# Substitutions in a minibinder for a gammaproteobacterial DNA-binding protein

The target is a DNA-binding protein from Gammaproteobacteria.

Target sequence: MPNYHCIIQDRLVPPAIRAQLANSITDIHCSLTGAPRHFVHVLFWPLLPENAFSGGQPAEFAIVKAQIRRGRSKEVKEKMLSEITTLWTSLTGMSKNNLLVSFSEIPGENAMEFGLVLPDPEFDHIWLKENGFIDEVPASGKGTATA

Starting binder sequence: MSPAERRRAEKQLADAREHLGNLKNALELLKKMFAEGEDVSEEDIEIHKEAIERVEREIARLERMLG

Folding the sequences together gives this model.
């Protein structure tokens, strides 16, 4: 976790832009939270033109709904919303007035990923090291050749 | 035009100018991706060109309204 669900108009966000959005969203999340890229998931849900409405009218609206674990600060969440909005509008050419970016939060213990119950974010460093997702500094100065 | 109506139109104009800048940047990115053989079509490029024309017309309308 996190999971970014990007509900888009199929014809307005071509596959090459989706790839760049996914990579850049992953960069933003990892930069602001310290999360390894391996845990960031970005999914695209393309809609046919007749399947999107705003105010009861056909619309070129997009929604980026992210599920994240609880425990991120208000400041981190606000910066993530701002950077994702700026990224999205810059890469797609969409108006910010046709975009909704939102978070929903769950306890870490309510998620299982890679067969493991997740911690709350404050315990990430210890949890990641204990489960082999990040490197350890060798105590004796021995290096390892493996990532 | 009332002060509230003027303020709303001024915001709409600022938003449209920002939108136009983003559209032009996205169009240049799409052209580059297409030339490099990435998964971008001529239709994707045309959609963005048409959006630019629509936003340019909206800006012109707002400028006349505020003039």

All structures and binding effects described here were inferred by computation, not observed in experiments.

## The two helices and the loop between them

The first design carried N22D. In the starting binder, Asn22 of helix 1 rested against target Thr89. The design ranked far lower than the start, and it could not be placed on the target with confidence. Aspartate has nearly the shape of asparagine, so the likely trouble was its negative charge, or the loss of the amide's ability to donate hydrogen bonds.

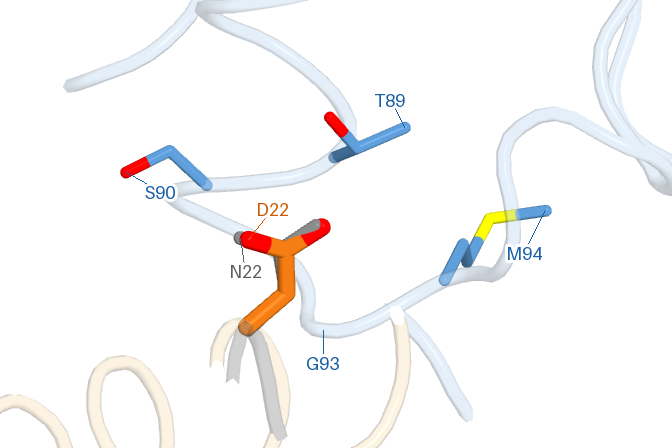
N22D laid onto the earlier design's pose near target Thr89, Ser90, Gly93 and Met94, with the old side chain gray, the new one orange and target residues blue. Only one of the repeated predictions is pictured each time, with dashes for its possible hydrogen bonds; the text follows the consensus of the predictions, so the two can differ.

D44E lengthened the binder's Asp44, a helix 2 residue that lay against target Pro14. This was predicted to diminish binding sharply, and no reliable binding arrangement emerged. Since the charge was unchanged, the extra methylene may have been too much for a close fit beside the proline.

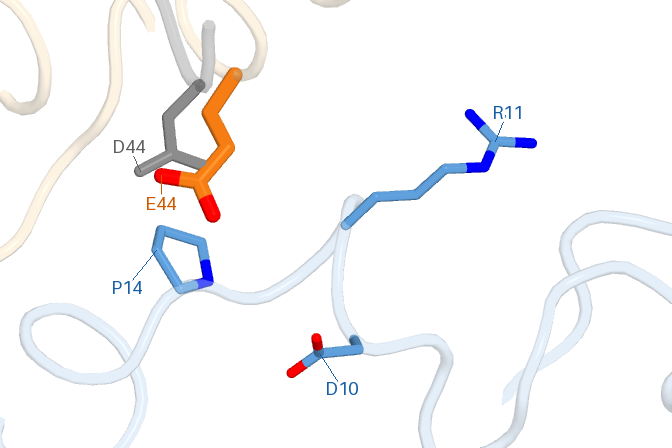
D44E with target Asp10, Arg11 and Pro14.

L29F+V40I enlarged two hydrophobic binder residues: Leu29 in helix 1, which touched target Ile17, and Val40 in the loop, which only grazed target Ala16. The pair ranked far below the parent sequence, still the starting binder, and its position on the target was uncertain. Crowding is plausible, but neither substitution was tested alone.

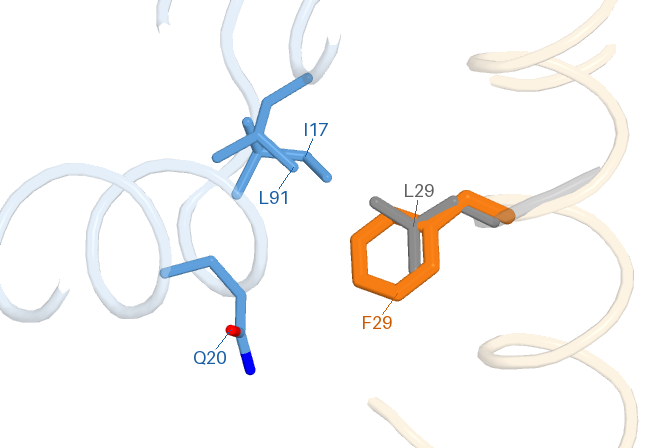
L29F with target Ile17, Gln20 and Leu91.

H19Q+H48R replaced a histidine on each binder helix. His19 had hydrogen-bonded to the backbone of target Gly93 and Ser95 while leaning on Ser95, and His48 had bonded to the backbone of target Thr92. This design ranked higher and became the parent sequence. Gln19 kept the bond to target Gly93 and settled against Met94 and Ser95, while Arg48 reached the backbone of target Leu12. Elsewhere, the binder's Asn22 gained contact with target Ser90, and its Arg54 formed a salt bridge with target Glu60. Long, flexible hydrogen-bond donors may reach exposed backbone carbonyls more easily than histidine rings do, although the credit belongs to the pair.

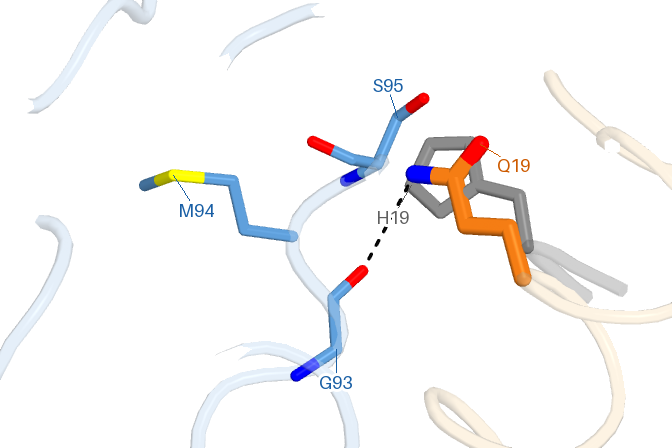
H19Q with target Gly93, Met94 and Ser95.

## The middle of helix 1 and the outlying positions

N22S shortened the binder's Asn22, which now sat against both Thr89 and Ser90 at the end of a target helix. The substitution was expected to hurt. Ser22 only brushed target Thr89, Ser90 and Gly93, suggesting that serine, though neutral and polar, was too short to fill the space.

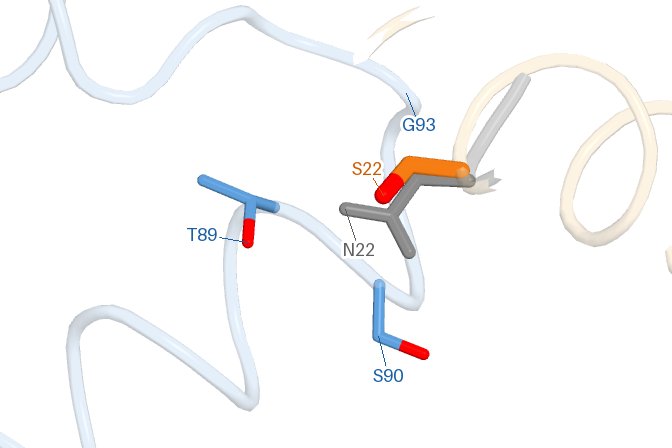
N22S with target Thr89, Ser90 and Gly93.

N22S+F34L combined that replacement of Asn22, the neighbor of target Thr89 and Ser90, with a change to the binder's Phe34, which had no persistent contact with the target. It also ranked below the parent sequence. Ser22 again made only faint contact, and Leu34 stayed off the interface. The serine alone could account for the decline.

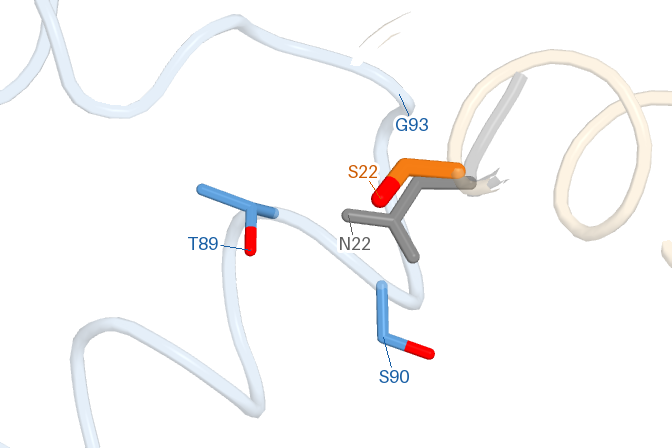
N22S from N22S+F34L, with target Thr89, Ser90 and Gly93.

E56Q removed a negative charge from helix 2, where the binder's Glu56 made no lasting contact with the target. The ranking was essentially unchanged, and the parent sequence was retained. Gln56 did not engage the target either, so this charge appeared to matter little.

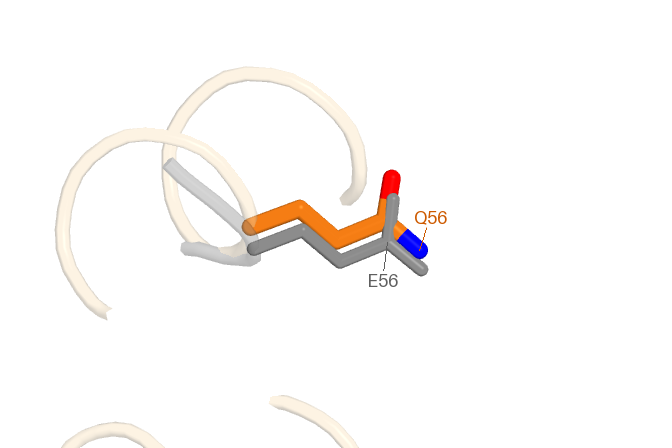
E56Q, with no target residue close enough to be drawn.

A26R put a long, charged side chain in place of the binder's Ala26, which lightly touched the target stretch from Ser90 to Gly93. Predicted binding fell steeply, and the model found no trustworthy placement for the binder. The alanine probably marked a spot where helix 1 ran too close to the target to admit an arginine.

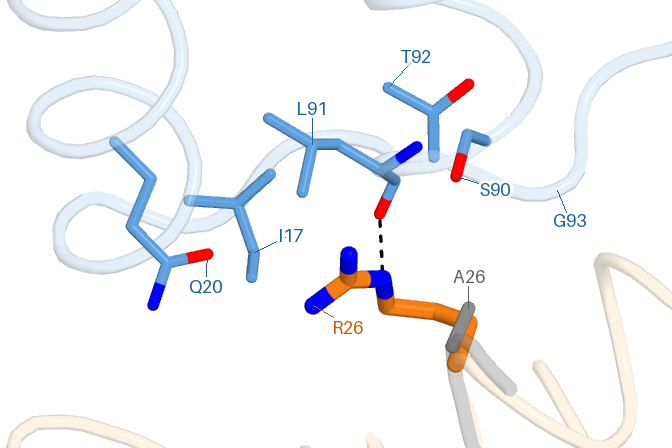
A26R with target Ile17, Gln20, Ser90, Leu91, Thr92 and Gly93.

N22V offered a branched hydrocarbon where the binder's Asn22 had met target Thr89 and Ser90. It ranked much lower. Val22 lay against target Thr89 and Gly93 but no longer against Ser90, and the binder's Met33 lost contact with target Gln20. Valine lacks a polar group, and its branch next to the backbone suits helices poorly. Together with the aspartate and serine results, this suggested a site that prefers a neutral amide of asparagine's reach.

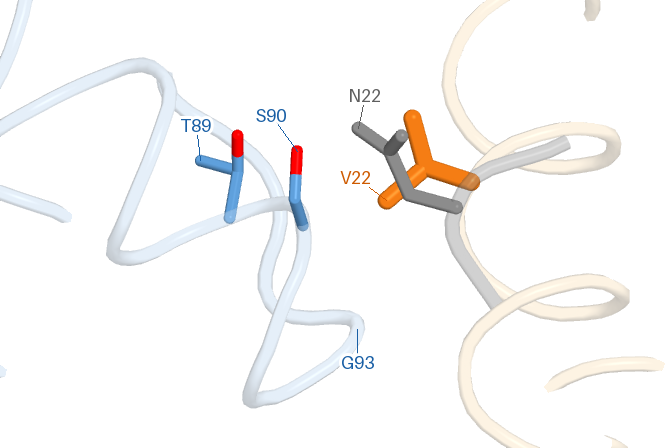
N22V with target Thr89, Ser90 and Gly93.

## The patches around target Ile17 and Lys96

L23N+M33W altered two hydrophobic residues of helix 1. Leu23 had covered target Gly93, and Met33 had lain across target Ala16, Ile17 and Gln20. The combination was expected to hurt badly. Asn23 stayed against target Gly93 and hydrogen-bonded to its backbone, the binder's Asn22 bonded to the backbone of target Thr89, and Trp33 kept methionine's partners. However, the binder's Leu29 came away from target Ile17, and its Asp39 from target Pro15. The bulky indole may have pushed this end of the binder outward, or losing the leucine may have been costly. Either way, added hydrogen bonds did not ensure a better design.

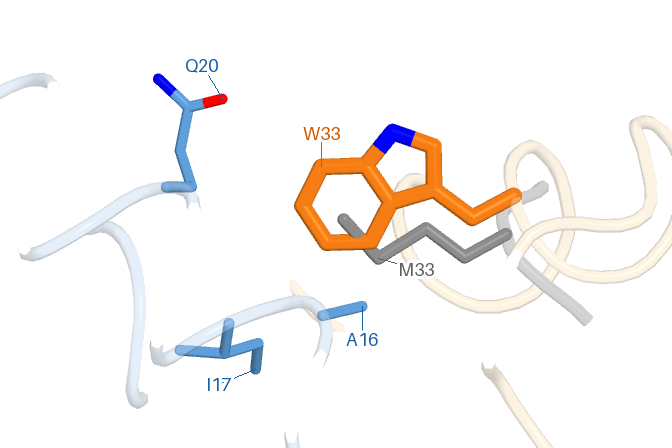
M33W with target Ala16, Ile17 and Gln20.

M33E placed a carboxylate where the binder's Met33 had covered target Ala16, Ile17 and Gln20. A large drop in predicted binding followed. Glu33 kept only a glancing contact with target Gln20. The alanine and isoleucine offered nothing to compensate a charge, so the glutamate probably favored water and left them uncovered.

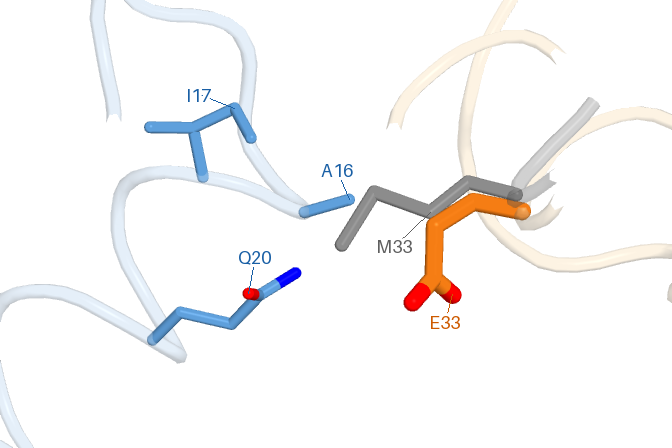
M33E with target Ala16, Ile17 and Gln20.

D15E extended the binder's Asp15, which formed a salt bridge with Lys96 and a hydrogen bond with Asn97 in a target loop. The design ranked lower than the parent sequence. Glu15 still bonded to target Asn97, but the salt bridge was gone. The longer side chain apparently put the same charge in a less useful place.

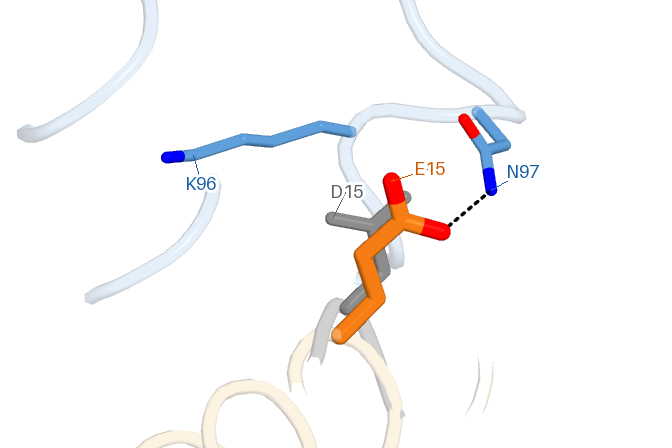
D15E with target Lys96 and Asn97.

L30Y introduced an aromatic ring at the binder's Leu30, a helix 1 residue that touched target Ile17. It was predicted to boost binding, and this design became the parent sequence. Tyr30 spanned target Pro14 and Ile17 and hydrogen-bonded to the backbone of target Leu91. The binder's Leu29 lost target Ile17 and its Met33 lost target Gln20, but the trade was evidently worthwhile. Tyrosine seemed to suit a site that offered nonpolar surface for a ring and a backbone partner for a hydroxyl.

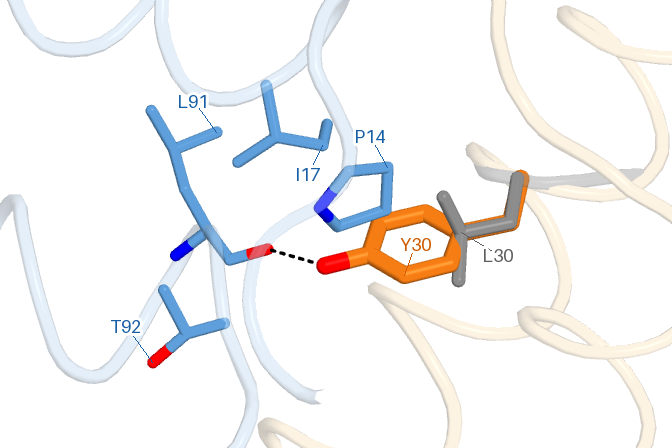
L30Y with target Pro14, Ile17, Leu91 and Thr92.

## The far end of helix 1 and its neighbors

N22S+M33F changed the binder's Asn22, beside target Thr89 and Ser90, and its Met33, now resting on target Ala16 and Ile17. The design ranked far below the new parent sequence. Ser22 merely skimmed the target, while Phe33 kept methionine's contacts. The binder's Asn25 gained hydrogen bonds to target Ser90 and its Ala26 met target Thr92, but Tyr30 lost its bond to target Leu91. The helix may have shifted into a position that served the tyrosine less well.

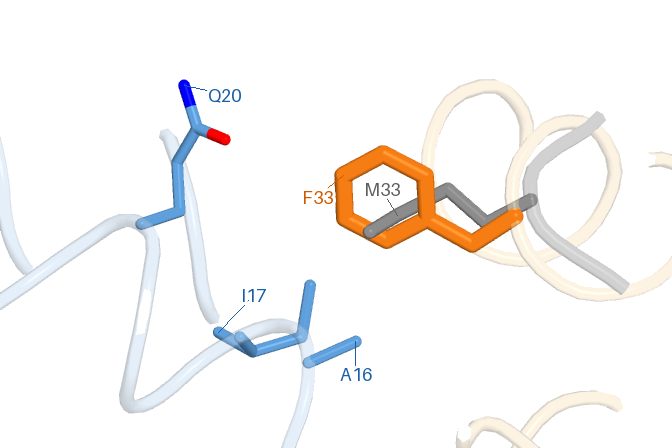
M33F from N22S+M33F, with target Ala16, Ile17 and Gln20.

M33F was then made alone, again replacing the methionine that lay on target Ala16 and Ile17. It was expected to hurt, though less than the pair. Phe33 touched the same residues, and the binder's Leu29 regained target Ile17. However, the backbone hydrogen bonds from binder Tyr30 to target Leu91 and from binder Arg48 to target Leu12 both disappeared. A rigid ring probably could not adapt as methionine did, a reading consistent with the tryptophan design.

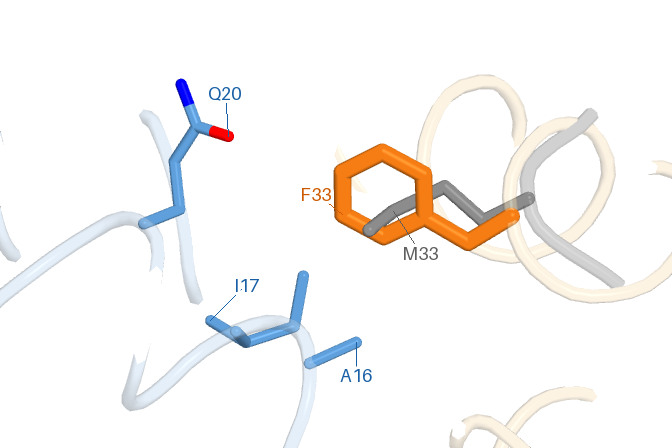
M33F with target Ala16, Ile17 and Gln20.

D39N neutralized Asp39 in the binder's loop, which nestled against target Pro15 and shared a backbone-to-backbone hydrogen bond with target Ala16. Predicted binding stayed about level, and the substitution was not carried forward. Asn39 preserved both interactions, neither of which should require a charge.

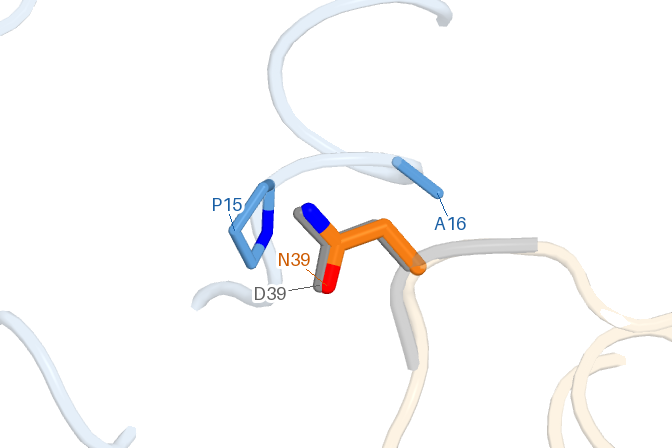
D39N with target Pro15 and Ala16.

N22S was next tried alone with Tyr30 present, where the binder's Asn22 still lay against target Thr89 and Ser90. The design ranked lower. Ser22 made only slight contact with those residues and target Gly93, so the tyrosine had apparently not relieved the need for asparagine's reach.

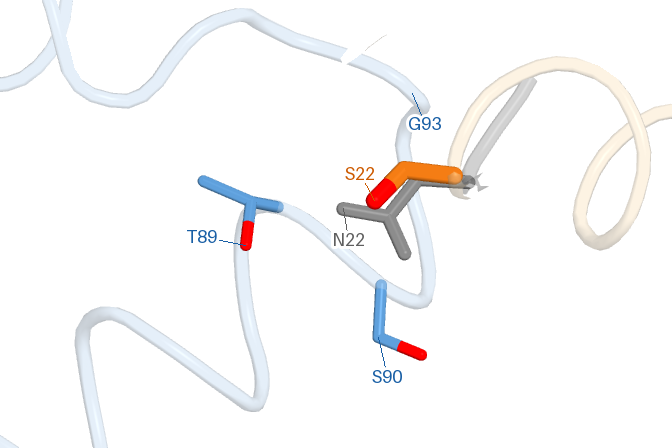
N22S in the Tyr30 background, with target Thr89, Ser90 and Gly93.

N22S+Y30I removed both the asparagine beside target Thr89 and Ser90 and the tyrosine that engaged target Pro14, Ile17 and Leu91. This was predicted to diminish binding. Ser22 was again loosely engaged, and Ile30 reached only target Ile17. New contacts appeared from binder Ala26, Leu29 and Val40 to target Thr92, Ile17 and Pro14, respectively, while binder Ile47 left target Arg11. Losing the ring and hydroxyl plausibly cost something, but N22S had lowered the ranking by itself, so the isoleucine's share was unclear.

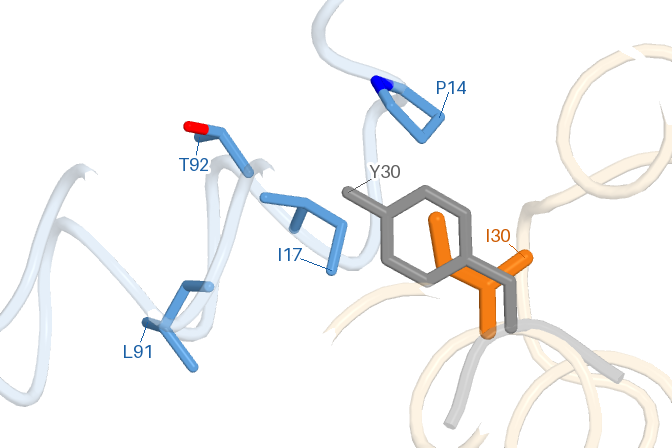
Y30I with target Pro14, Ile17, Leu91 and Thr92.

E10Q+N22S changed the binder's Glu10, which had no regular target partner, along with its Asn22, the neighbor of target Thr89 and Ser90. It ranked below the parent sequence. Gln10 remained away from the target and Ser22 made its usual faint contacts, leaving the serine as the likely cause.

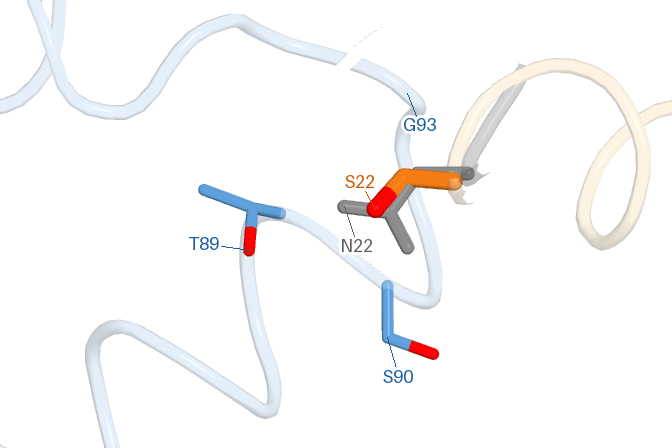
N22S from E10Q+N22S, with target Thr89, Ser90 and Gly93.

## The whole interface

The best design carried H19Q+L30Y+H48R. It ranked far higher than the start, and its interface was predicted with confidence.

Final binder sequence: MSPAERRRAEKQLADAREQLGNLKNALELYKKMFAEGEDVSEEDIEIRKEAIERVEREIARLERMLG

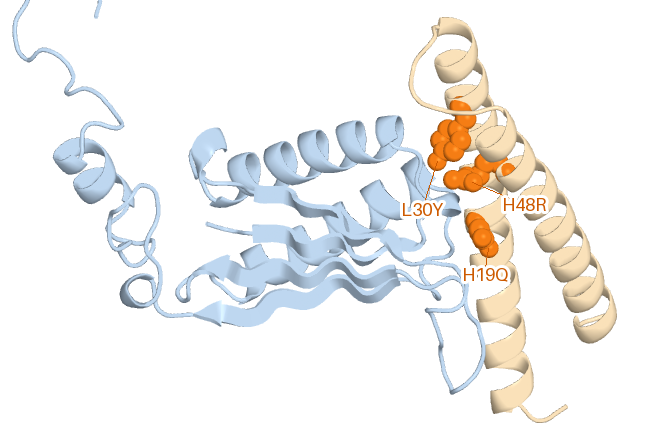
The final complex, with the target pale blue, the binder pale orange and the side chains that differ from the start as orange spheres.

Along the target stretch from Thr89 to Asn97, the predictions favored closely sized, mostly polar partners on helix 1. Binder Asp15 and Glu18 supplied negative charge for target Lys96, with the short aspartate also bonding to Asn97. Binder Gln19 bonded to the backbone of target Gly93, which binder Leu23 covered. Position 22 did best with asparagine against target Thr89 and Ser90, and position 26 appeared to need a small side chain.

Around target Pro14, Ala16 and Ile17, the predictions favored nonpolar cover of a particular shape: tyrosine at binder position 30, with its hydroxyl available to the backbone of target Leu91, and flexible methionine at 33. Binder position 39 accepted aspartate or asparagine against target Pro15.

On helix 2, the favored design kept a short aspartate at 44 beside target Pro14. Its Arg48, introduced together with Gln19, bonded to the backbone of both Leu12 and Thr92 of the target in the final model. Binder Glu43 and Ile47 engaged target Arg11, and binder Arg54 paired with target Glu60, although these three positions were never varied.

The predictions argued against lengthening the aspartates at binder positions 15 and 44, putting aspartate, serine or valine at 22, placing a large charged residue at 26, and introducing a negative charge or an aromatic ring at 33.